# Fitting a nanobody to a PUA domain-containing protein

The target, a PUA domain-containing protein from Thermocladium, posed a problem of mixed chemistry. Its site interspersed acidic and basic side chains with hydroxyl groups and hydrophobic patches. Covering such a surface strips water from polar groups, which then need new partners.

Target sequence: MKTRDPYLIRRALSIIGYEYGHKVVERLSGGDLMVEYNVALNRIRQLYYNGELAFTIRASDGYLLPTILGAEFIDSHAIVKSDAVPFIMKGRNVPKSMVIKIVNARAGMDIAVRDETGSLVAVGRLLISPDELKGIGRGFIIRIRQHRGNRELVDAGN

Starting nanobody: QVQLVESGGGLVQAGGTLKLSCAASGSISRFDAMAWYRQAPGKQRELVASITRTGLTDYADSVKGRFTISKDNAENTLYLRMNSLKPEDTAVYYCKATGWPGVSGKHYWGQGTQVTVSS

All structures and binding outcomes here were predicted by computer, and none was measured. Residues are numbered sequentially along each chain, without an antibody numbering scheme. Each nanobody mutant was compared with its parent, the best design up to that point.

## Arginine 30 to histidine, leucine 56 to isoleucine

Arg30 lay in CDR1 and Leu56 in CDR2. Their contacts were unknown because the starting nanobody could not be placed reliably.

In the prediction, this mutant behaved as a greatly improved binder, and it became the parent. Ile56 rested against target Arg27, Phe73 and Ile74, while His30 made no consistent contact. Hydrophobic packing may have anchored CDR2, although either mutation could have contributed.

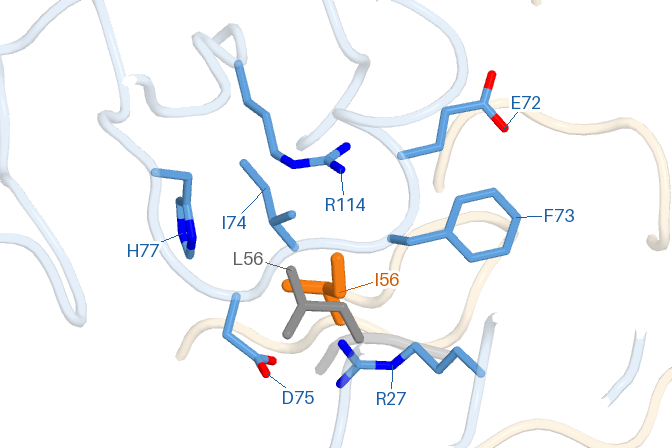
Leucine 56 (gray) to isoleucine (orange), with target residues in blue, including Arg27, Phe73 and Ile74. In every panel, a dashed line is a polar contact in that particular model; the text goes by what most predictions agree on, which may be fewer bonds.

## Aspartate 58 to glycine, valine 103 to isoleucine

Asp58 in CDR2 formed a hydrogen bond with target His77 and a salt bridge with target Lys101. Val103 in CDR3 touched target Ser82 and Asp115, making a backbone hydrogen bond to the latter.

Introducing these mutations brought a steep decline in predicted binding. Gly58 had no lasting partner, Ile103 met target Val85 instead, and contacts with target Thr117 and Ser119 disappeared elsewhere. Losing the carboxylate was a plausible cause.

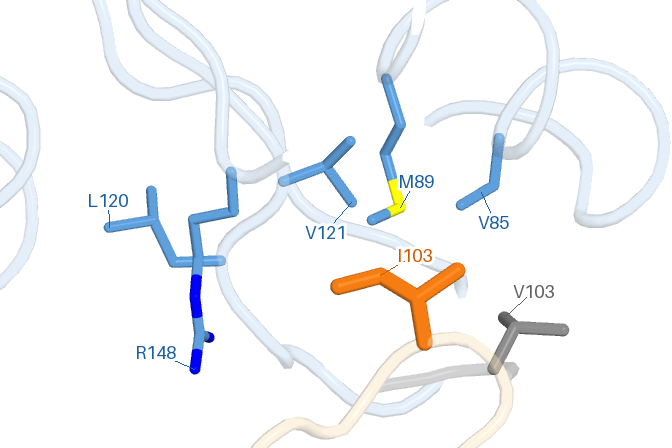
Valine 103 to isoleucine near target Val85 and Met89, with the parent overlaid on the new pose.

## Isoleucine 56 to tryptophan, aspartate 58 to leucine

Ile56 lay against target Arg27, Phe73 and Ile74, and Asp58 paired with target His77 and Lys101.

Carrying both replacements, the nanobody was expected to attach far less firmly. No reliable binding arrangement emerged. Tryptophan may have been too bulky, and leucine could not reproduce aspartate's polar bonds.

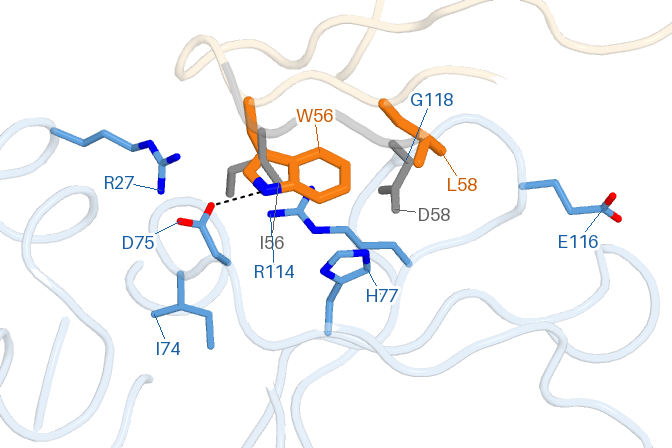
Isoleucine 56 to tryptophan and aspartate 58 to leucine, with target Arg27, Ile74 and His77.

## Arginine 53 to serine, tyrosine 59 to aspartate

In CDR2, Arg53 formed a salt bridge with target Glu72, and Tyr59 grazed target Lys101.

The computed verdict was a roughly equivalent binder, so the parent stayed. Ser53 lost the bridge, while Asp59 made a backbone hydrogen bond to target Lys101. Either the bridge mattered little, as is common for exposed ion pairs, or the changes offset each other.

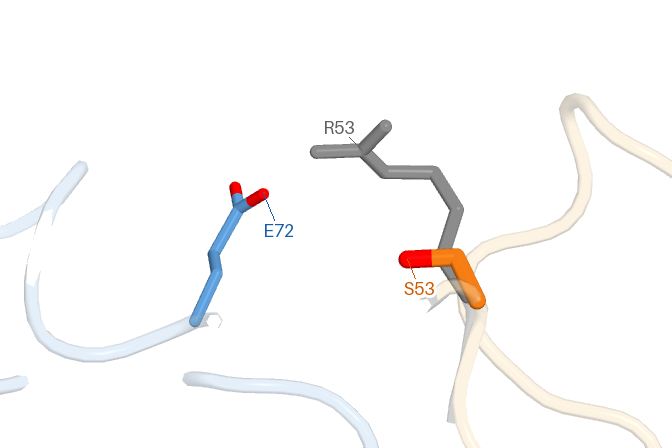
Arginine 53 to serine beside target Glu72.

## Threonine 52 to glutamate, arginine 53 to leucine

Thr52 in CDR2 leaned on target Arg114, next to the bridge from Arg53 to target Glu72.

For this mutant, the interface was predicted to bind far worse, and its geometry became uncertain. Glutamate might have paired with the target arginine, but the mutations together made the loop more negative near target Glu72. Repulsion or crowding may have prevailed.

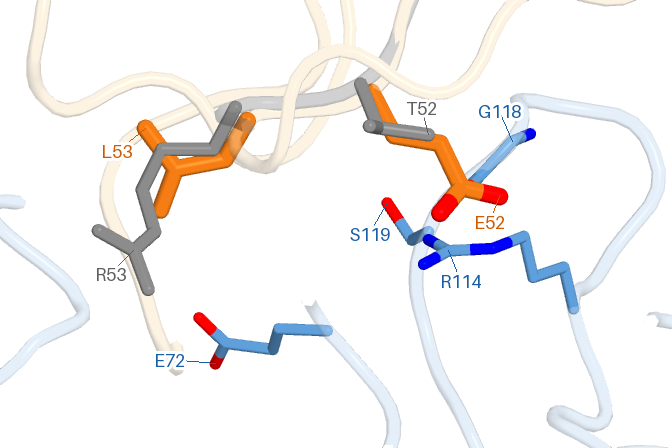
Threonine 52 to glutamate and arginine 53 to leucine, overlaid on the parent's pose near target Glu72 and Arg114.

## Arginine 53 to serine, aspartate 58 to serine

Arg53 and Asp58 formed salt bridges with target Glu72 and Lys101, respectively.

With two serines, the modelled interaction was strongly disfavoured, leaving no dependable complex. Because Ser53 had been tolerated alongside Asp59, suspicion fell on position 58, where serine lacked aspartate's charge and reach.

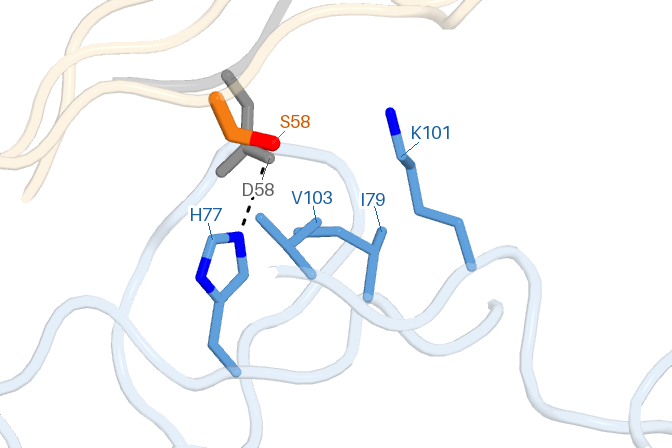
Aspartate 58 to serine, with target His77, Ile79 and Lys101.

## Threonine 98 to tyrosine, tryptophan 100 to histidine

In CDR3, Thr98 contacted target Thr117, and Trp100 lay against target Arg148, Glu152 and Asp155.

This mutant behaved as a severely compromised binder in the prediction. Tyr98 met target Ser119, but His100 found no steady partner. The nanobody shifted, gaining contacts with the target's C-terminal tail and losing the hydrogen bond from its own Asp32 to target Ser119. Added bulk at 98 or a smaller ring at 100 could have displaced the loop.

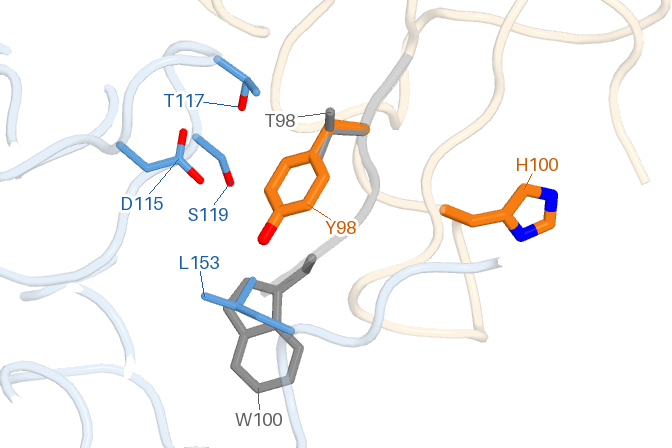
Threonine 98 to tyrosine and tryptophan 100 to histidine near target Thr117 and Ser119, with the parent overlaid on the new pose.

## Isoleucine 56 to leucine, glycine 102 to tyrosine

Ile56 touched target Arg27, Phe73 and Ile74, while Gly102 in CDR3 skimmed target Asp115, Thr117 and Ser119.

Introducing this pair produced a large drop in predicted binding. Like the starting nanobody, which also had Leu56, the mutant could not be placed with confidence. That suggested a preference for isoleucine's shape, although Tyr102 might simply have lacked room.

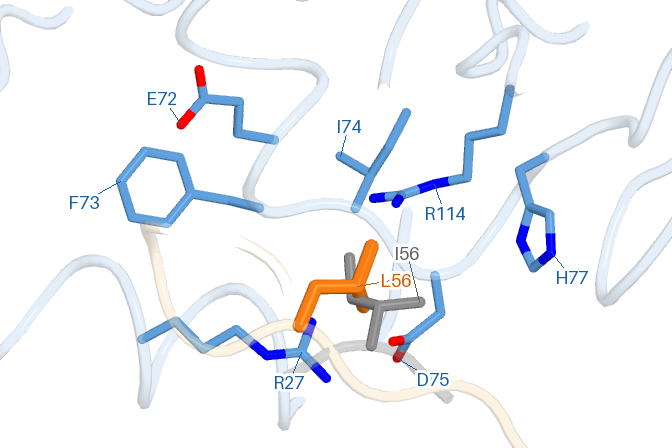
Isoleucine 56 to leucine, with target Arg27, Phe73 and Ile74.

## Threonine 52 to serine, threonine 54 to leucine

Thr52 rested on target Arg114. Its CDR2 neighbour Thr54 touched target Glu72 and Phe73 and hydrogen-bonded to that glutamate's backbone.

Carrying these mutations, the nanobody was predicted to attach more firmly, and it became the parent. Ser52 only brushed target Arg114 and Gly118, while Leu54 kept both packing partners without the hydrogen bond. Packing was lost between Ile56 and target Phe73, and between Thr98 and target Thr117. Leucine may have covered the aromatic ring better, or serine may have relieved crowding.

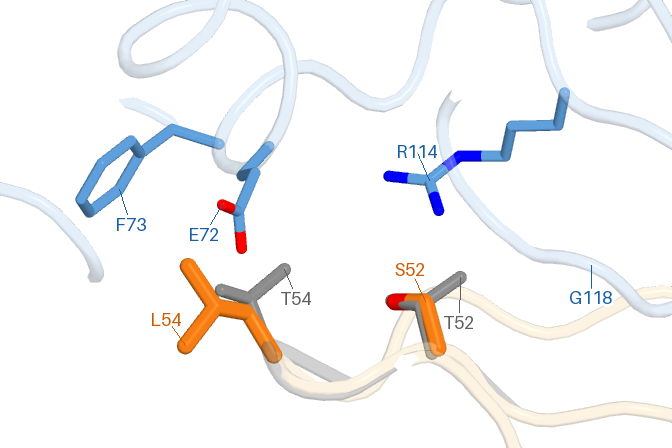
Threonine 52 to serine and threonine 54 to leucine, with target Glu72, Phe73 and Arg114.

## Aspartate 32 to glutamate, isoleucine 56 to aspartate

Asp32 in CDR1 touched target Ser119 and formed a salt bridge with target Arg148. Ile56 now sat loosely against a target patch including Glu72, Phe73, Ile74 and Asp75.

The computed verdict was a badly impaired binder with no trustworthy placement. Asp56 probably suited this partly hydrophobic, partly acidic patch poorly, and the longer Glu32 may have misaligned the salt bridge.

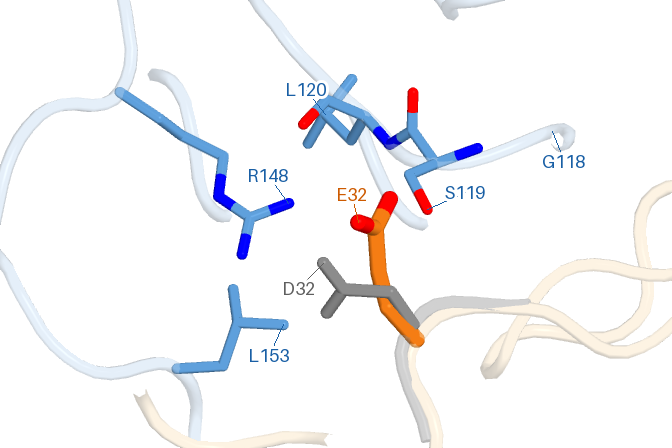
Aspartate 32 to glutamate, overlaid on the parent's pose near target Ser119 and Arg148.

## Aspartate 32 to asparagine, aspartate 58 to tyrosine

Asp32 paired with target Arg148, while Asp58 engaged target His77, Ile79 and Lys101.

For this mutant, the modelled interface bound far worse, and no contacts could be assigned. Each mutation removed a negative charge facing a basic target residue, a likely cost that could not be apportioned between them.

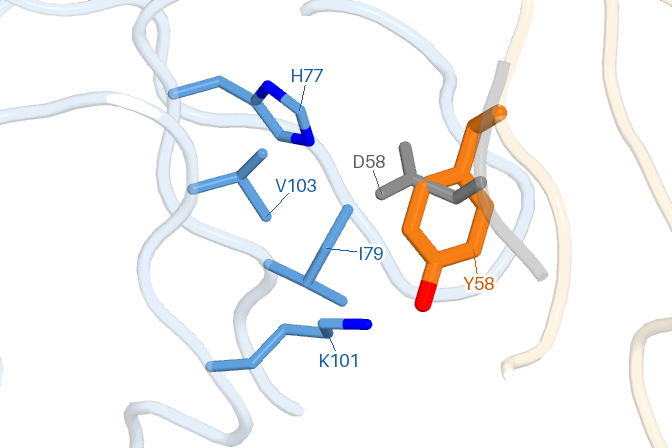
Aspartate 58 to tyrosine, with target His77, Ile79 and Lys101.

## Leucine 54 to isoleucine, tyrosine 59 to aspartate

Leu54 lay against target Glu72 and Phe73. In this parent, Tyr59 already made a backbone hydrogen bond to target Lys101.

Under these mutations, the predicted interaction was disfavoured. Both new residues kept the same partners, so the contacts did not explain the decline.

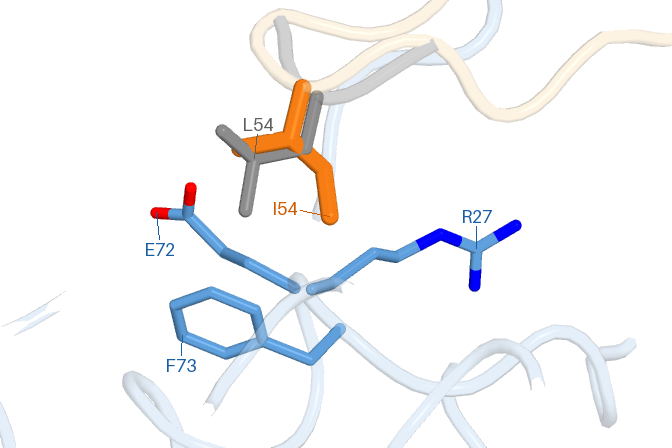
Leucine 54 to isoleucine, with target Arg27, Glu72 and Phe73.

## Alanine 33 to glycine, valine 103 to glycine

Ala33 in CDR1 sat against target Gly118, and the binder's Val103 against target Val85 and Met89.

This mutant behaved as a much better binder in the prediction and became the parent. Both glycines made only glancing contacts, but the nanobody shifted. Its Met34 gained a backbone-to-backbone hydrogen bond with target Thr117, which its Ala35 also touched. Trimming side chains may have allowed a closer fit, outweighing the approach of binder Asp32 to the like-charged target Glu72.

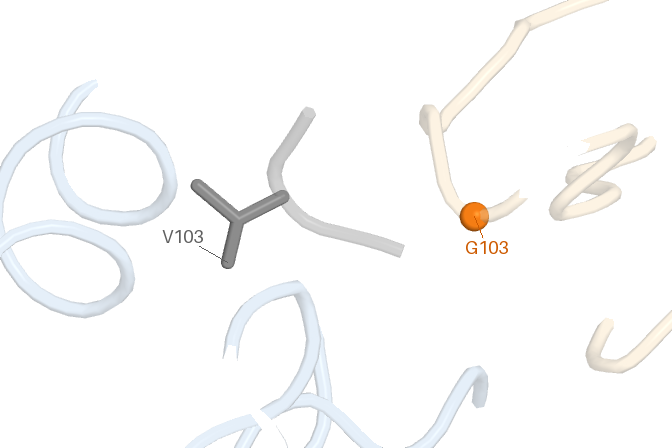
Valine 103 to glycine, with the parent overlaid on the new pose and no target residue near enough to draw.

## Serine 52 to glutamine, tryptophan 100 to tyrosine

Ser52 lightly touched target Arg114 and Gly118. Trp100 rested on target Met89 and Arg148 and hydrogen-bonded to target Ser119.

Introducing these mutations gave a sharp fall in expected binding. Gln52 and Tyr100 gained hydrogen bonds to target Arg114 and Asp115, respectively. However, binder Arg53 approached the like-charged target Arg148, Asp32 lost its hydrogen bond to the backbone of target Leu120, and Asp58 lost its packing against target His77. The local gains apparently disturbed the wider fit.

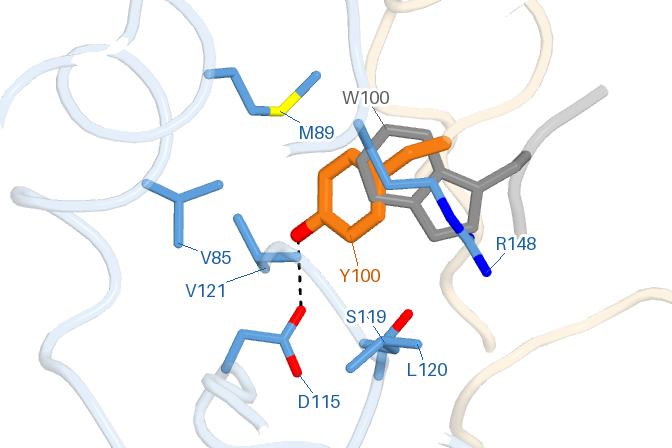
Tryptophan 100 to tyrosine, with target Met89, Asp115, Ser119 and Arg148.

## Arginine 53 to lysine, leucine 54 to alanine

Arg53 formed a salt bridge with target Glu72, while Leu54 covered target Glu72 and Phe73.

Carrying this pair, the nanobody was predicted to attach less firmly. Lys53 scarcely reached the glutamate, and Ala54 touched it but lost the phenylalanine. Since an earlier parent had tolerated losing the bridge, reduced hydrophobic contact seemed the likelier cause.

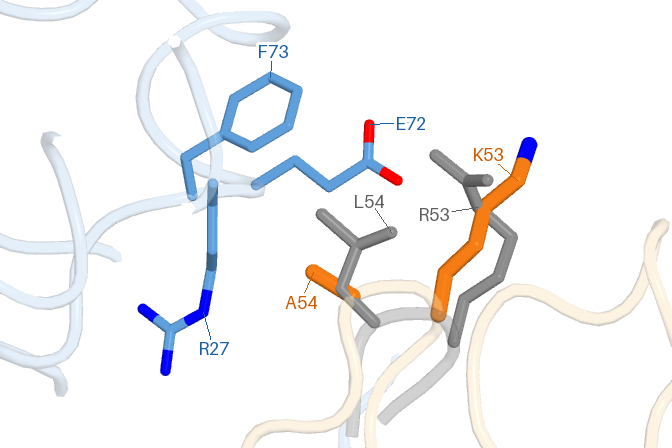
Arginine 53 to lysine and leucine 54 to alanine, with target Glu72 and Phe73.

## What the predictions favoured

The best design was the double-glycine mutant, predicted to bind far better than the start. It had accumulated His30, Gly33, Ser52, Leu54, Ile56 and Gly103.

Final sequence: QVQLVESGGGLVQAGGTLKLSCAASGSISHFDGMAWYRQAPGKQRELVASISRLGITDYADSVKGRFTISKDNAENTLYLRMNSLKPEDTAVYYCKATGWPGGSGKHYWGQGTQVTVSS

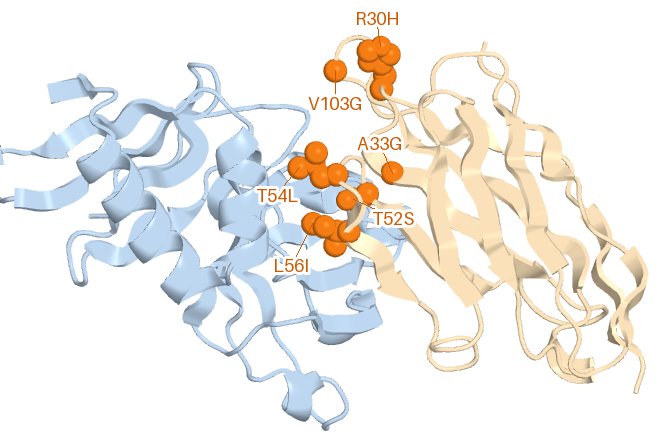
The final complex, with the target pale blue, the binder pale orange and side chains differing from the start as orange spheres.

The predictions favoured aspartates at binder positions 32 and 58, the first facing target Ser119, Leu120 and Arg148, the second target His77 and Lys101. They also favoured hydrophobic side chains: Leu54 against target Phe73, Ile56 against target Arg27, and Trp100 against target Met89 and Arg148. Binder Arg53 paired with target Glu72 but seemed more dispensable.

Small residues at binder positions 33, 52 and 103 accompanied the better designs. In the final fit, binder Met34, Ala35, Ser50, Lys96 and Thr98 surrounded target Thr117, while framework Tyr37 and Leu47 met target Glu116.

Because mutations came in pairs, these preferences remained inferences. Taken together, the predictions argued against replacing either aspartate, changing Leu54, Ile56 or Trp100, or adding bulk at binder positions 52, 98, 102 and 103.